The target is a polymerase nucleotidyl transferase domain-containing protein from a Candidatus Heimdallarchaeota archaeon, possibly a single domain of it: MKELGGGFEEFIKKAITCLEELNINYCVVGAIAASYYGSIRSTEDLDIIIALSPQEITIINNLVGCLKSQEIDIFEREFVKGLQERSHITAFDEKTYFYRVDFKGVYTNLDKETMRKKRRVTLFDKLEVWLTTPEIQIVAKLLPGMRTEKDILDVKNILQNYQQDLNWEYLNKIAKQYKVKKILETIIKQ

The starting design is a 63-residue minibinder: MKLKKEILEYLYDEHKEFSSFQIDKLREYLKENNGKDGKSFIVQYLIKFLRKIHRIFEELLKQ

Predicted complex (target, then binder):
Amino acid sequence: MKELGGGFEEFIKKAITCLEELNINYCVVGAIAASYYGSIRSTEDLDIIIALSPQEITIINNLVGCLKSQEIDIFEREFVKGLQERSHITAFDEKTYFYRVDFKGVYTNLDKETMRKKRRVTLFDKLEVWLTTPEIQIVAKLLPGMRTEKDILDVKNILQNYQQDLNWEYLNKIAKQYKVKKILETIIKQ
Amino acid sequence: MKLKKEILEYLYDEHKEFSSFQIDKLREYLKENNGKDGKSFIVQYLIKFLRKIHRIFEELLKQ
């Protein structure tokens, strides 16, 4: 029996609905974004940049409360400390602990750019979400410390599927700014 | 409870680091088996147990 598609979709809907109902500024990144831009592969992780500071205690408590009500295992102090420490904040599907959402704050200049450039898209027929751009996905996956086999494959697939729709001027600008232009050119020539 | 806050915060941080690593390993097991084998129930229970301990720290530190 395979539960991953339906169960993960429901998990994503639960987490996104909490963010939307509380009017929280966020952006979906990572494997879900890569899949949207044509790098389809299975994932059990939802990755979100969230524009909250650790001082926004009331909205953090409201978000954590909403997530808990949706059977997503996360705690208030854990969320605040994660933002304070500029780390990832991980919440789990309480029924199985198989699916997870990773939150990170707006920590880097690339995170800030992501929040400025995010796009409104529809997932799963009806779920409207804020999603990163294909150009930022490419650069993020090529940063030092990234570049796993999955990251490189995602970059290749996005380049193949979105070549005509990419803003190449913008992509080249941010690739130069984040010092990944050389590796990007190498991948393009392959 | 009269446990010093400094000690409790230290134990919270230690538990958070330890359990995060453990949960990552246990979750990788679940991914590799799609949650289908008989050990998956025990693995999920261990993750839940580690999260219950974390909940206790969260409650103690509220005061």

The site combines aromatic and charged surfaces. Target Phe75, Phe92, Tyr97 and Phe98 offer rings to pack against, while Glu44, Asp45, Asp73 and Glu78 supply negative charge, and Arg77, Lys81 and Arg100 positive charge. The binder meets them with two helices. The first reaches from target Arg77 and Lys81 across to Phe98 and Arg100, and the second runs from the loop around target Tyr97 back past Phe75 to Arg77. All structures and binding outcomes here are computational estimates, and none has been measured. Each step is compared with the incumbent, the best design up to that point.

In the D24Y/K36W variant, predicted recognition of the target is far poorer than in the incumbent. Binder Asp24, on the first helix, forms a salt bridge with target Arg100, which a neutral tyrosine cannot reproduce. Lys36, in the binder's loop, only grazes target Met1 and Lys2. The lost charge pair is a plausible cause, but the variant has no reliable docking arrangement, and the bulky tryptophan may also contribute.

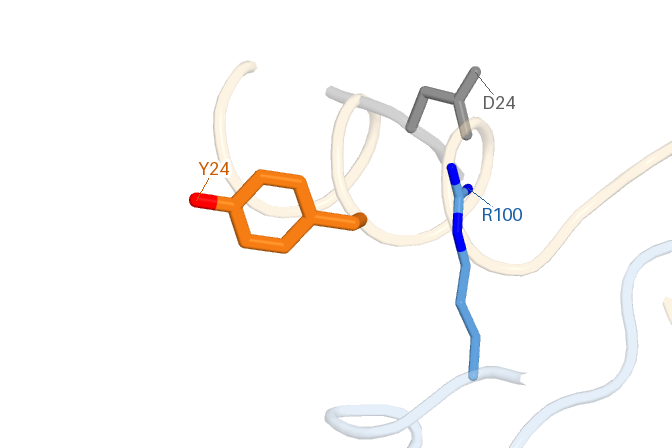
D24Y beside target Arg100, overlaid on the earlier pose, with the old side chain gray, the new one orange and target residues blue. Only one of the repeated predictions is pictured each time, with dashes for its possible hydrogen bonds; some don't hold up in repeat predictions, and the text doesn't count them.

The outcome of K36M/Q44T is a large predicted loss of binding. Binder Gln44, on the second helix, lies against target Thr96 and hydrogen-bonds to its backbone. Threonine is polar too, but may be too short to reach. No dependable pose emerges, and since binder Lys36 is again replaced, its apparently marginal role cannot be dismissed.

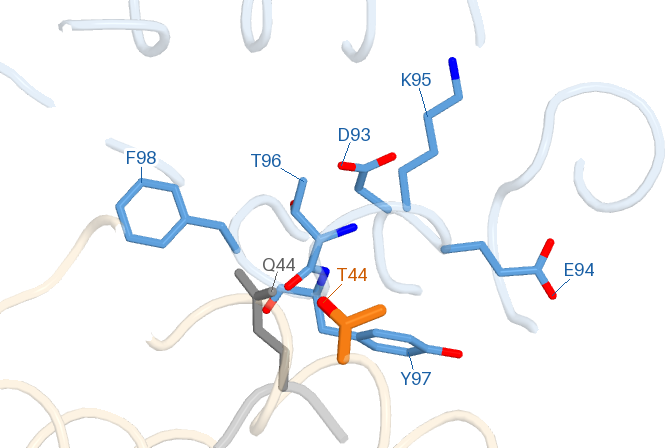
Q44T overlaid on the earlier pose, with target Asp93 through Phe98.

The pair E9W/K16W weakens predicted affinity for the target. Binder Glu9 pairs with target Arg77, while Lys16, further along the first helix, brushes target Gly82 and Glu85. The tryptophans remove both charges opposite a strongly charged target helix. The resulting complex is uncertain, but large rings seem a poor exchange for complementary charge here.

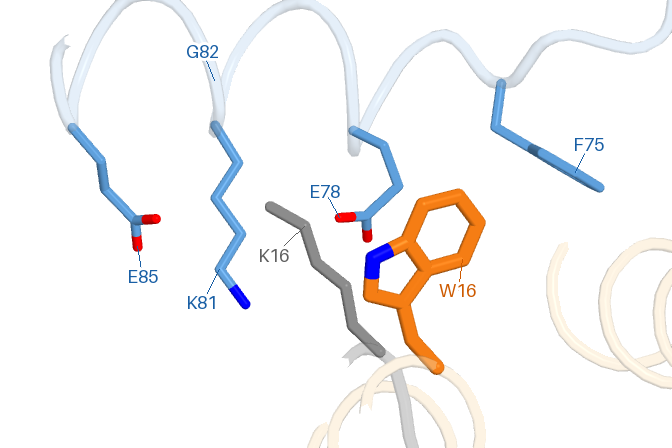
K16W with target Phe75, Glu78, Lys81, Gly82 and Glu85.

In the Y12W/L61A variant, the modelled interaction with the target is weakened. Binder Tyr12 rests on target Arg77 and Lys81, and binder Leu61 meets Arg77 from the other helix. Such long charged residues have hydrocarbon stems that make useful packing surfaces. Enlarging one partner and shrinking the other may spoil that fit, although the variant cannot be placed with confidence.

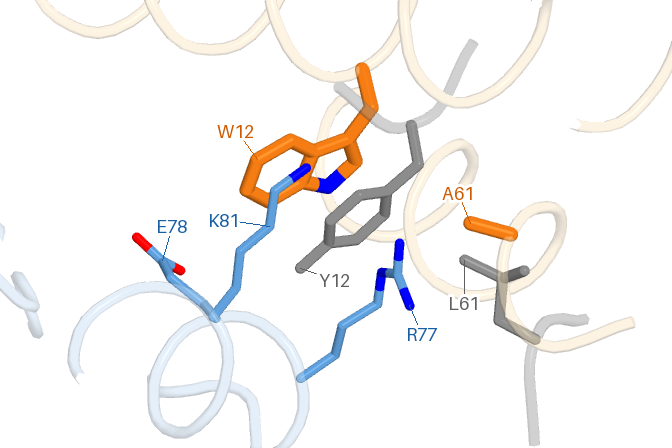
Y12W/L61A with target Arg77, Glu78 and Lys81.

With K16R/N34G, computed recognition of the target improves over the incumbent. Where binder Lys16 makes only glancing contact, Arg16 packs against target Lys81 and forms a salt bridge with Glu85. Its longer reach and broad guanidinium group probably suit this acidic partner. In the binder's loop, Asn34 skims target Leu4, and Gly34 skims Phe98 instead. The new bridge is the more visible explanation, though the glycine could help the loop turn. Both edits are carried forward.

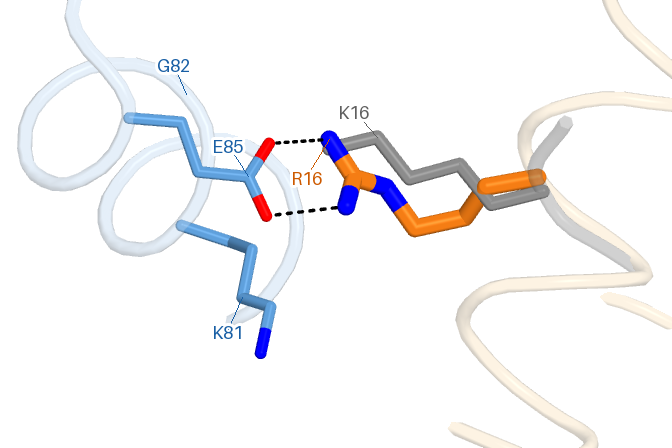
K16R with target Lys81, Gly82 and Glu85.

The outcome of I23T is a loss of predicted binding. Isoleucine and threonine at this first-helix position both touch target Phe92, but threonine offers the ring less hydrocarbon and brings a hydroxyl that is costly to bury. Elsewhere, binder Arg16 gains a salt bridge with target Glu78, while binder Arg51 loses its own and hydrogen-bonds to the backbone of target Asp73. A contact can evidently persist while, by inference, its quality falls.

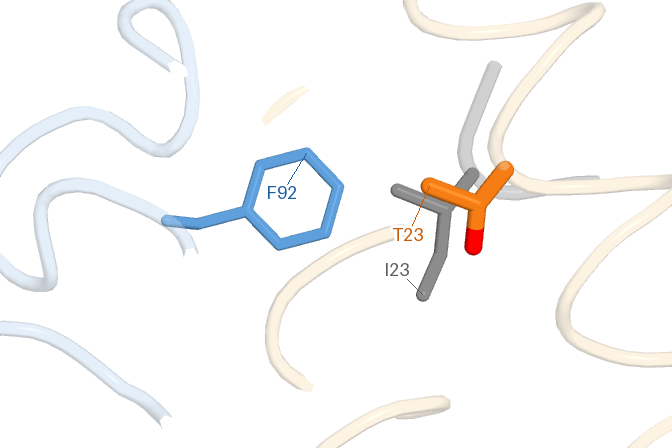
I23T against target Phe92.

Together, K31R/R51A/E58F sharply weaken predicted affinity. Binder Arg51, in the middle of the second helix, bridges to target Asp73 and Glu78 and packs among Phe75, Phe92 and Tyr97. Alanine can do little of this. Binder Glu58 hydrogen-bonds to the backbone of target Arg77 and Glu78, which a phenylalanine side chain cannot do, and binder Lys31 lies against target Glu44. No convincing complex is obtained, and the damage cannot be apportioned among the edits.

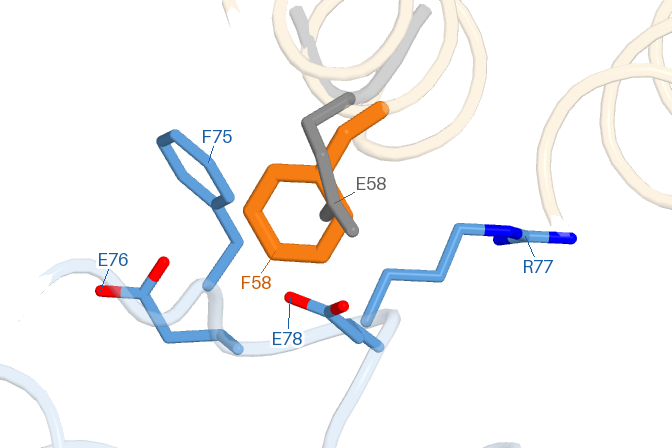
E58F overlaid on the earlier pose, with target Phe75, Glu76, Arg77 and Glu78.

In the L30R variant, the modelled interaction is strengthened. Binder Leu30, late in the first helix, packs on target Phe98. Arginine keeps that contact and adds a salt bridge with target Glu44, so it appears to serve both an aromatic and an acidic neighbour. Binder Gln44 also gains contacts with target Phe98 and the Lys95 backbone, and binder His54 hydrogen-bonds to target Glu78, although some packing by binder Arg27, Arg51 and Glu58 is lost. This single edit joins the incumbent.

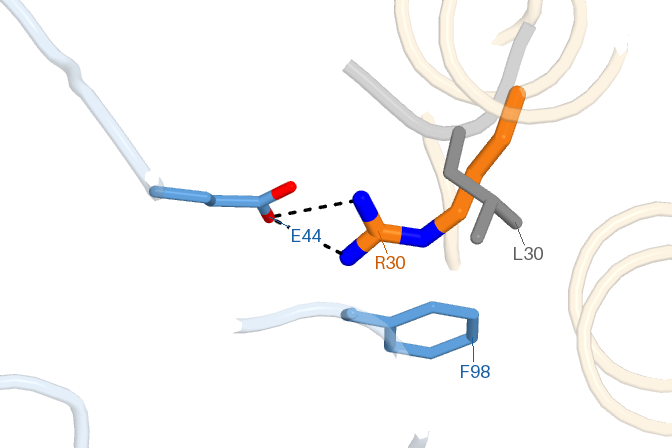
L30R with target Glu44 and Phe98, the old binder overlaid on the new pose.

For E6K/H54A, predicted recognition is much poorer than for the incumbent. Binder Glu6 has no lasting contact with the target, whereas His54, on the second helix, packs against target Phe75 and Glu78 and hydrogen-bonds to the latter. Alanine removes both the ring and its polar atoms. That is the likelier cause, but the pose is unresolved, and the charge reversal at position 6 may also matter.

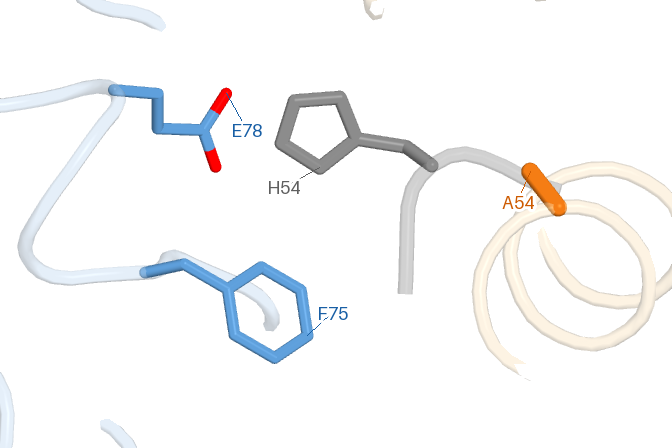
H54A overlaid on the earlier pose, with target Phe75 and Glu78.

The outcome of R27M/R30K/K62Y is a steep fall in computed binding. Binder Arg27, on the first helix, bridges to target Glu44 and Asp45 and hydrogen-bonds to the Phe98 backbone. Met27 offers only packing, on target Phe92 and Arg100. Binder Lys30 reaches the Phe98 backbone but lacks the ring contact and Glu44 bridge of Arg30. Binder Tyr62 gains contact with target Arg77 and binder Lys31 picks up target Asp45, while binder Tyr12 loses its hold on target Arg77 and Glu78. The new contacts apparently cannot replace the arginine network.

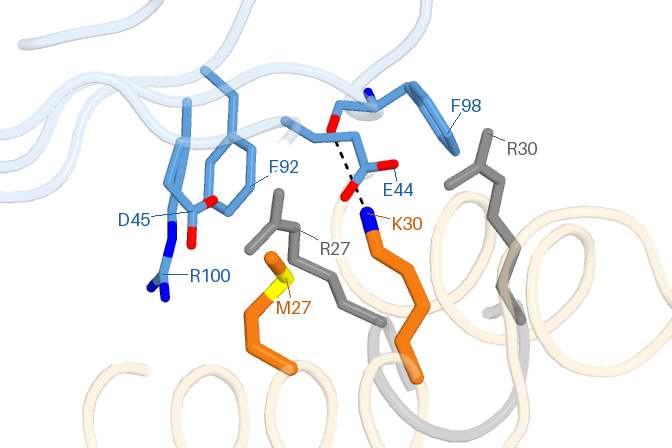
R27M/R30K with target Glu44, Asp45, Phe92, Phe98 and Arg100.

The edit R55L greatly weakens predicted affinity. Both side chains pack on target Phe75 from the second helix, yet the binder shifts. Its Tyr12 loses a hydrogen bond to the target Glu78 backbone, its Arg30 the bridge to target Glu44, and its Gln44 the contact with target Phe98. The local packing does not explain this. Arginine's length or charge may help set the pose, since it pairs with target Glu94 in the starting design.

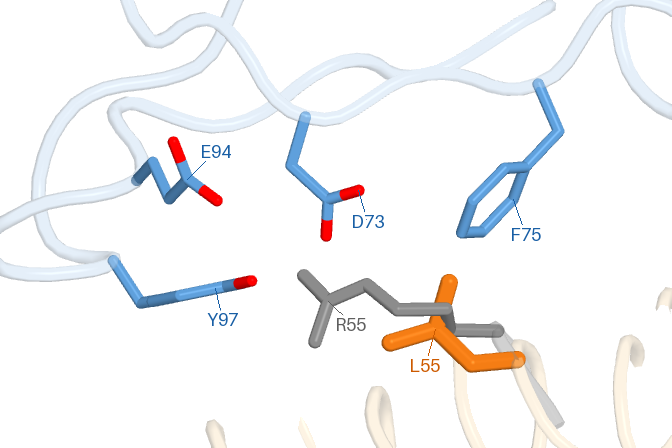
R55L with target Asp73, Phe75, Glu94 and Tyr97.

In the D24E/K62F variant, the modelled interaction is much weakened. Glutamate retains the charge of binder Asp24, but the salt bridge to target Arg100 disappears and the binder docks differently. Neither lysine nor phenylalanine at binder position 62 makes a steady contact. Together with the D24Y variant, this suggests that the bridge depends on length as well as charge, though neither step changes Asp24 alone.

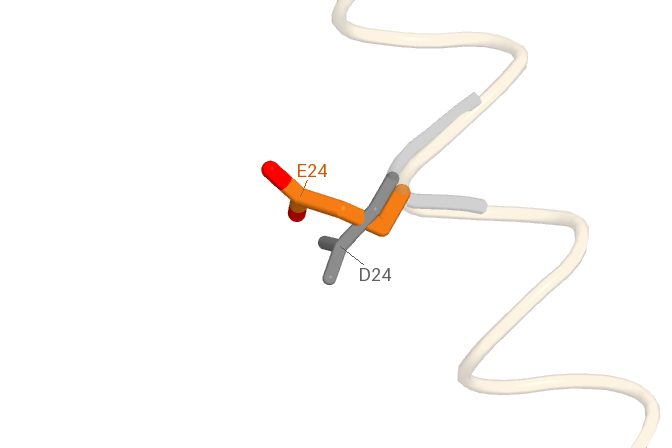
D24E, the old binder overlaid on the new pose, with no target residue near enough to draw.

With R16G/I23L, predicted recognition falls far below that of the incumbent. Glycine gives up the contacts of binder Arg16 with target Lys81 and Glu85 and tends to destabilize a helix. Leucine keeps binder position 23 hydrophobic but changes the shape presented to target Phe92. With no trustworthy pose, the effect of leucine itself remains open.

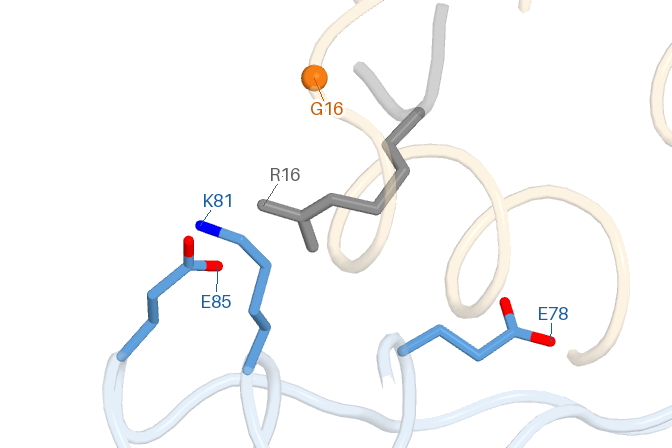
R16G overlaid on the earlier pose, with target Glu78, Lys81 and Glu85.

The outcome of E17K/K31I/V43A is a gain in predicted binding. Binder Lys31 only brushes target Glu44 and Asp45, whereas Ile31 packs against Glu44 and Phe98, plausibly giving the ring a firmer nonpolar partner. Binder position 17 stays clear of the target, and Ala43 gives up valine's faint contact with target Phe98. Binder Arg30 exchanges its Glu44 bridge for hydrogen bonds to the backbone of target Thr96 and Tyr97, and binder Arg27 gains one to the backbone of target Glu44. Binder Tyr12 and Gln44 lose contact with target Lys81 and Lys95, respectively. No edit is isolated, and all three are kept.

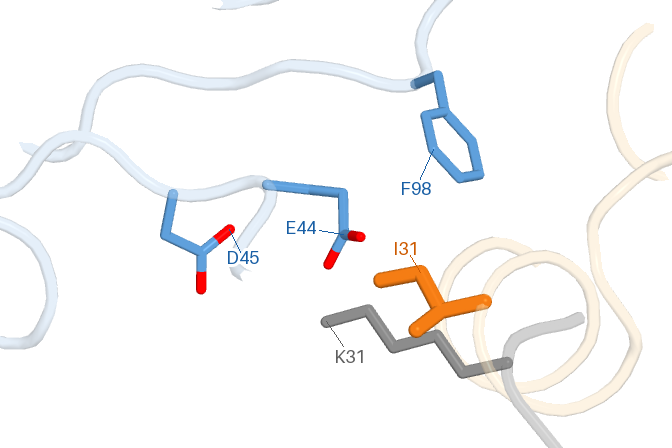
K31I with target Glu44, Asp45 and Phe98.

The pair R27Y/R51E severely weakens computed affinity. Tyrosine at binder position 27 cannot form the salt bridge with target Asp45, and glutamate at 51 puts negative charge where arginine pairs with target Asp73 and Glu78. The binder finds no well-defined position, consistent with the earlier variants lacking either arginine.

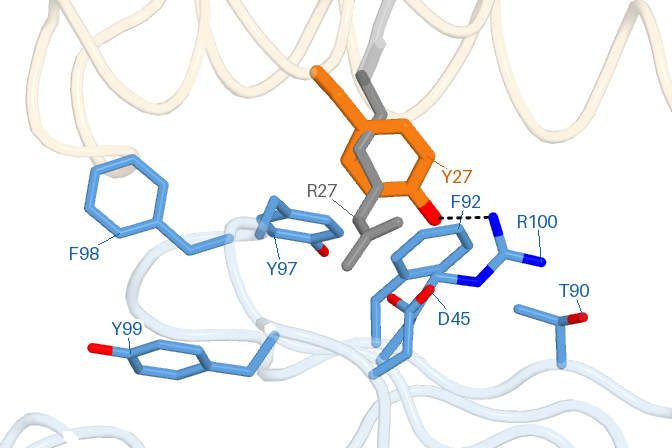
R27Y with target Asp45, Thr90, Phe92 and Tyr97 through Arg100.

In the N33H variant, the predicted interaction is essentially preserved. Neither asparagine nor histidine at this end of the binder's first helix engages the target steadily, and binder Gln44 loses its packing on target Thr96 at little apparent cost. The incumbent keeps Asn33.

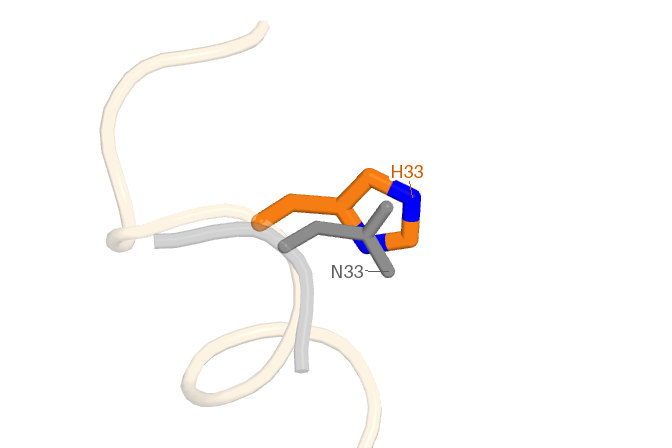
N33H, with no target residue near enough to draw.

In the E9D/R16P/R51E variant, predicted recognition is far poorer than in the incumbent. Aspartate shortens the binder's reach toward target Arg77. Proline removes the bridge to target Glu85 and may kink the first helix, and binder Glu51 again introduces acid at the position that serves target Asp73 and Glu78. The docking is indeterminate, and any of these could contribute.

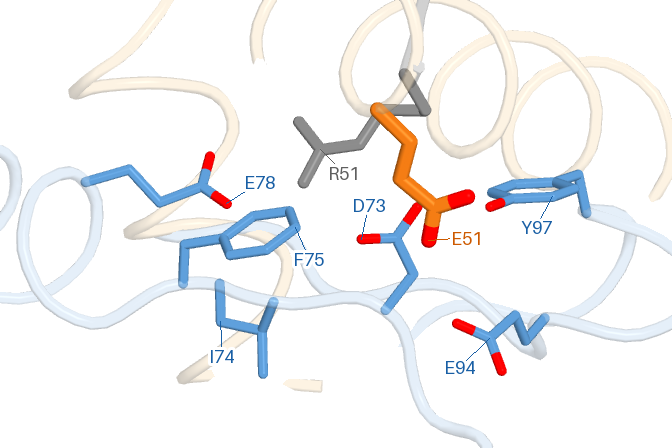
R51E overlaid on the earlier pose, with target Asp73, Ile74, Phe75, Glu78, Glu94 and Tyr97.

The best design overall carries K16R/E17K/L30R/K31I/N34G/V43A. It has a confidently modelled interface and is predicted to bind far better than the start: MKLKKEILEYLYDEHRKFSSFQIDKLREYRIENGGKDGKSFIAQYLIKFLRKIHRIFEELLKQ

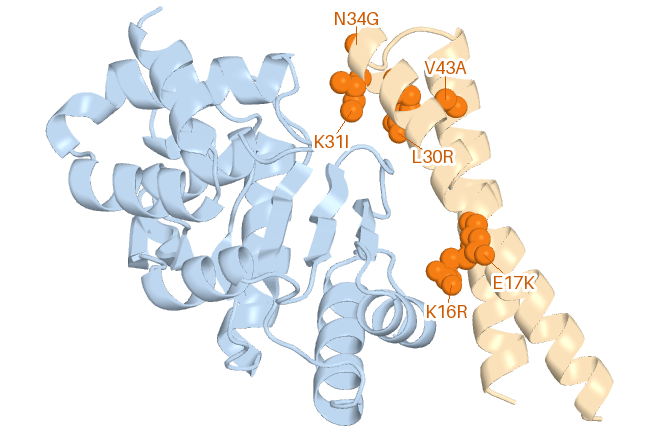
The final complex, with the target pale blue, the binder pale orange and the side chains that differ from the start as orange spheres.

For this target, the predictions favor arginines that combine packing with polar contacts. Binder Arg16 serves target Lys81 and Glu85, Arg27 serves Asp45 and the neighbouring backbone, Arg30 serves the Thr96 to Phe98 loop, and Arg51 serves Asp73, Glu78 and Tyr97. Single edits support arginine over leucine at binder positions 30 and 55, and isoleucine over threonine at 23. The remaining preferences rest on combined edits and modelled contacts.

Around the target's rings, the models favor nonpolar surface from binder Ile23 on Phe92, Ile31 on Phe98, and Ile47 and the stem of Lys48 on Tyr97, with His54 and Arg55 on Phe75. They favor binder acids Glu9, Asp13 and Asp24 opposite target Arg77, Lys81 and Arg100, respectively, and binder Tyr12 and Leu61 flanking Arg77. Binder Gln44 and Glu58 are best left as polar side chains long enough to reach the target backbone. The predictions argue against exchanging charge pairs for bulky rings, placing an acid at binder position 51, putting glycine or proline at 16, or assuming that a side chain of the same charge will make the same contact.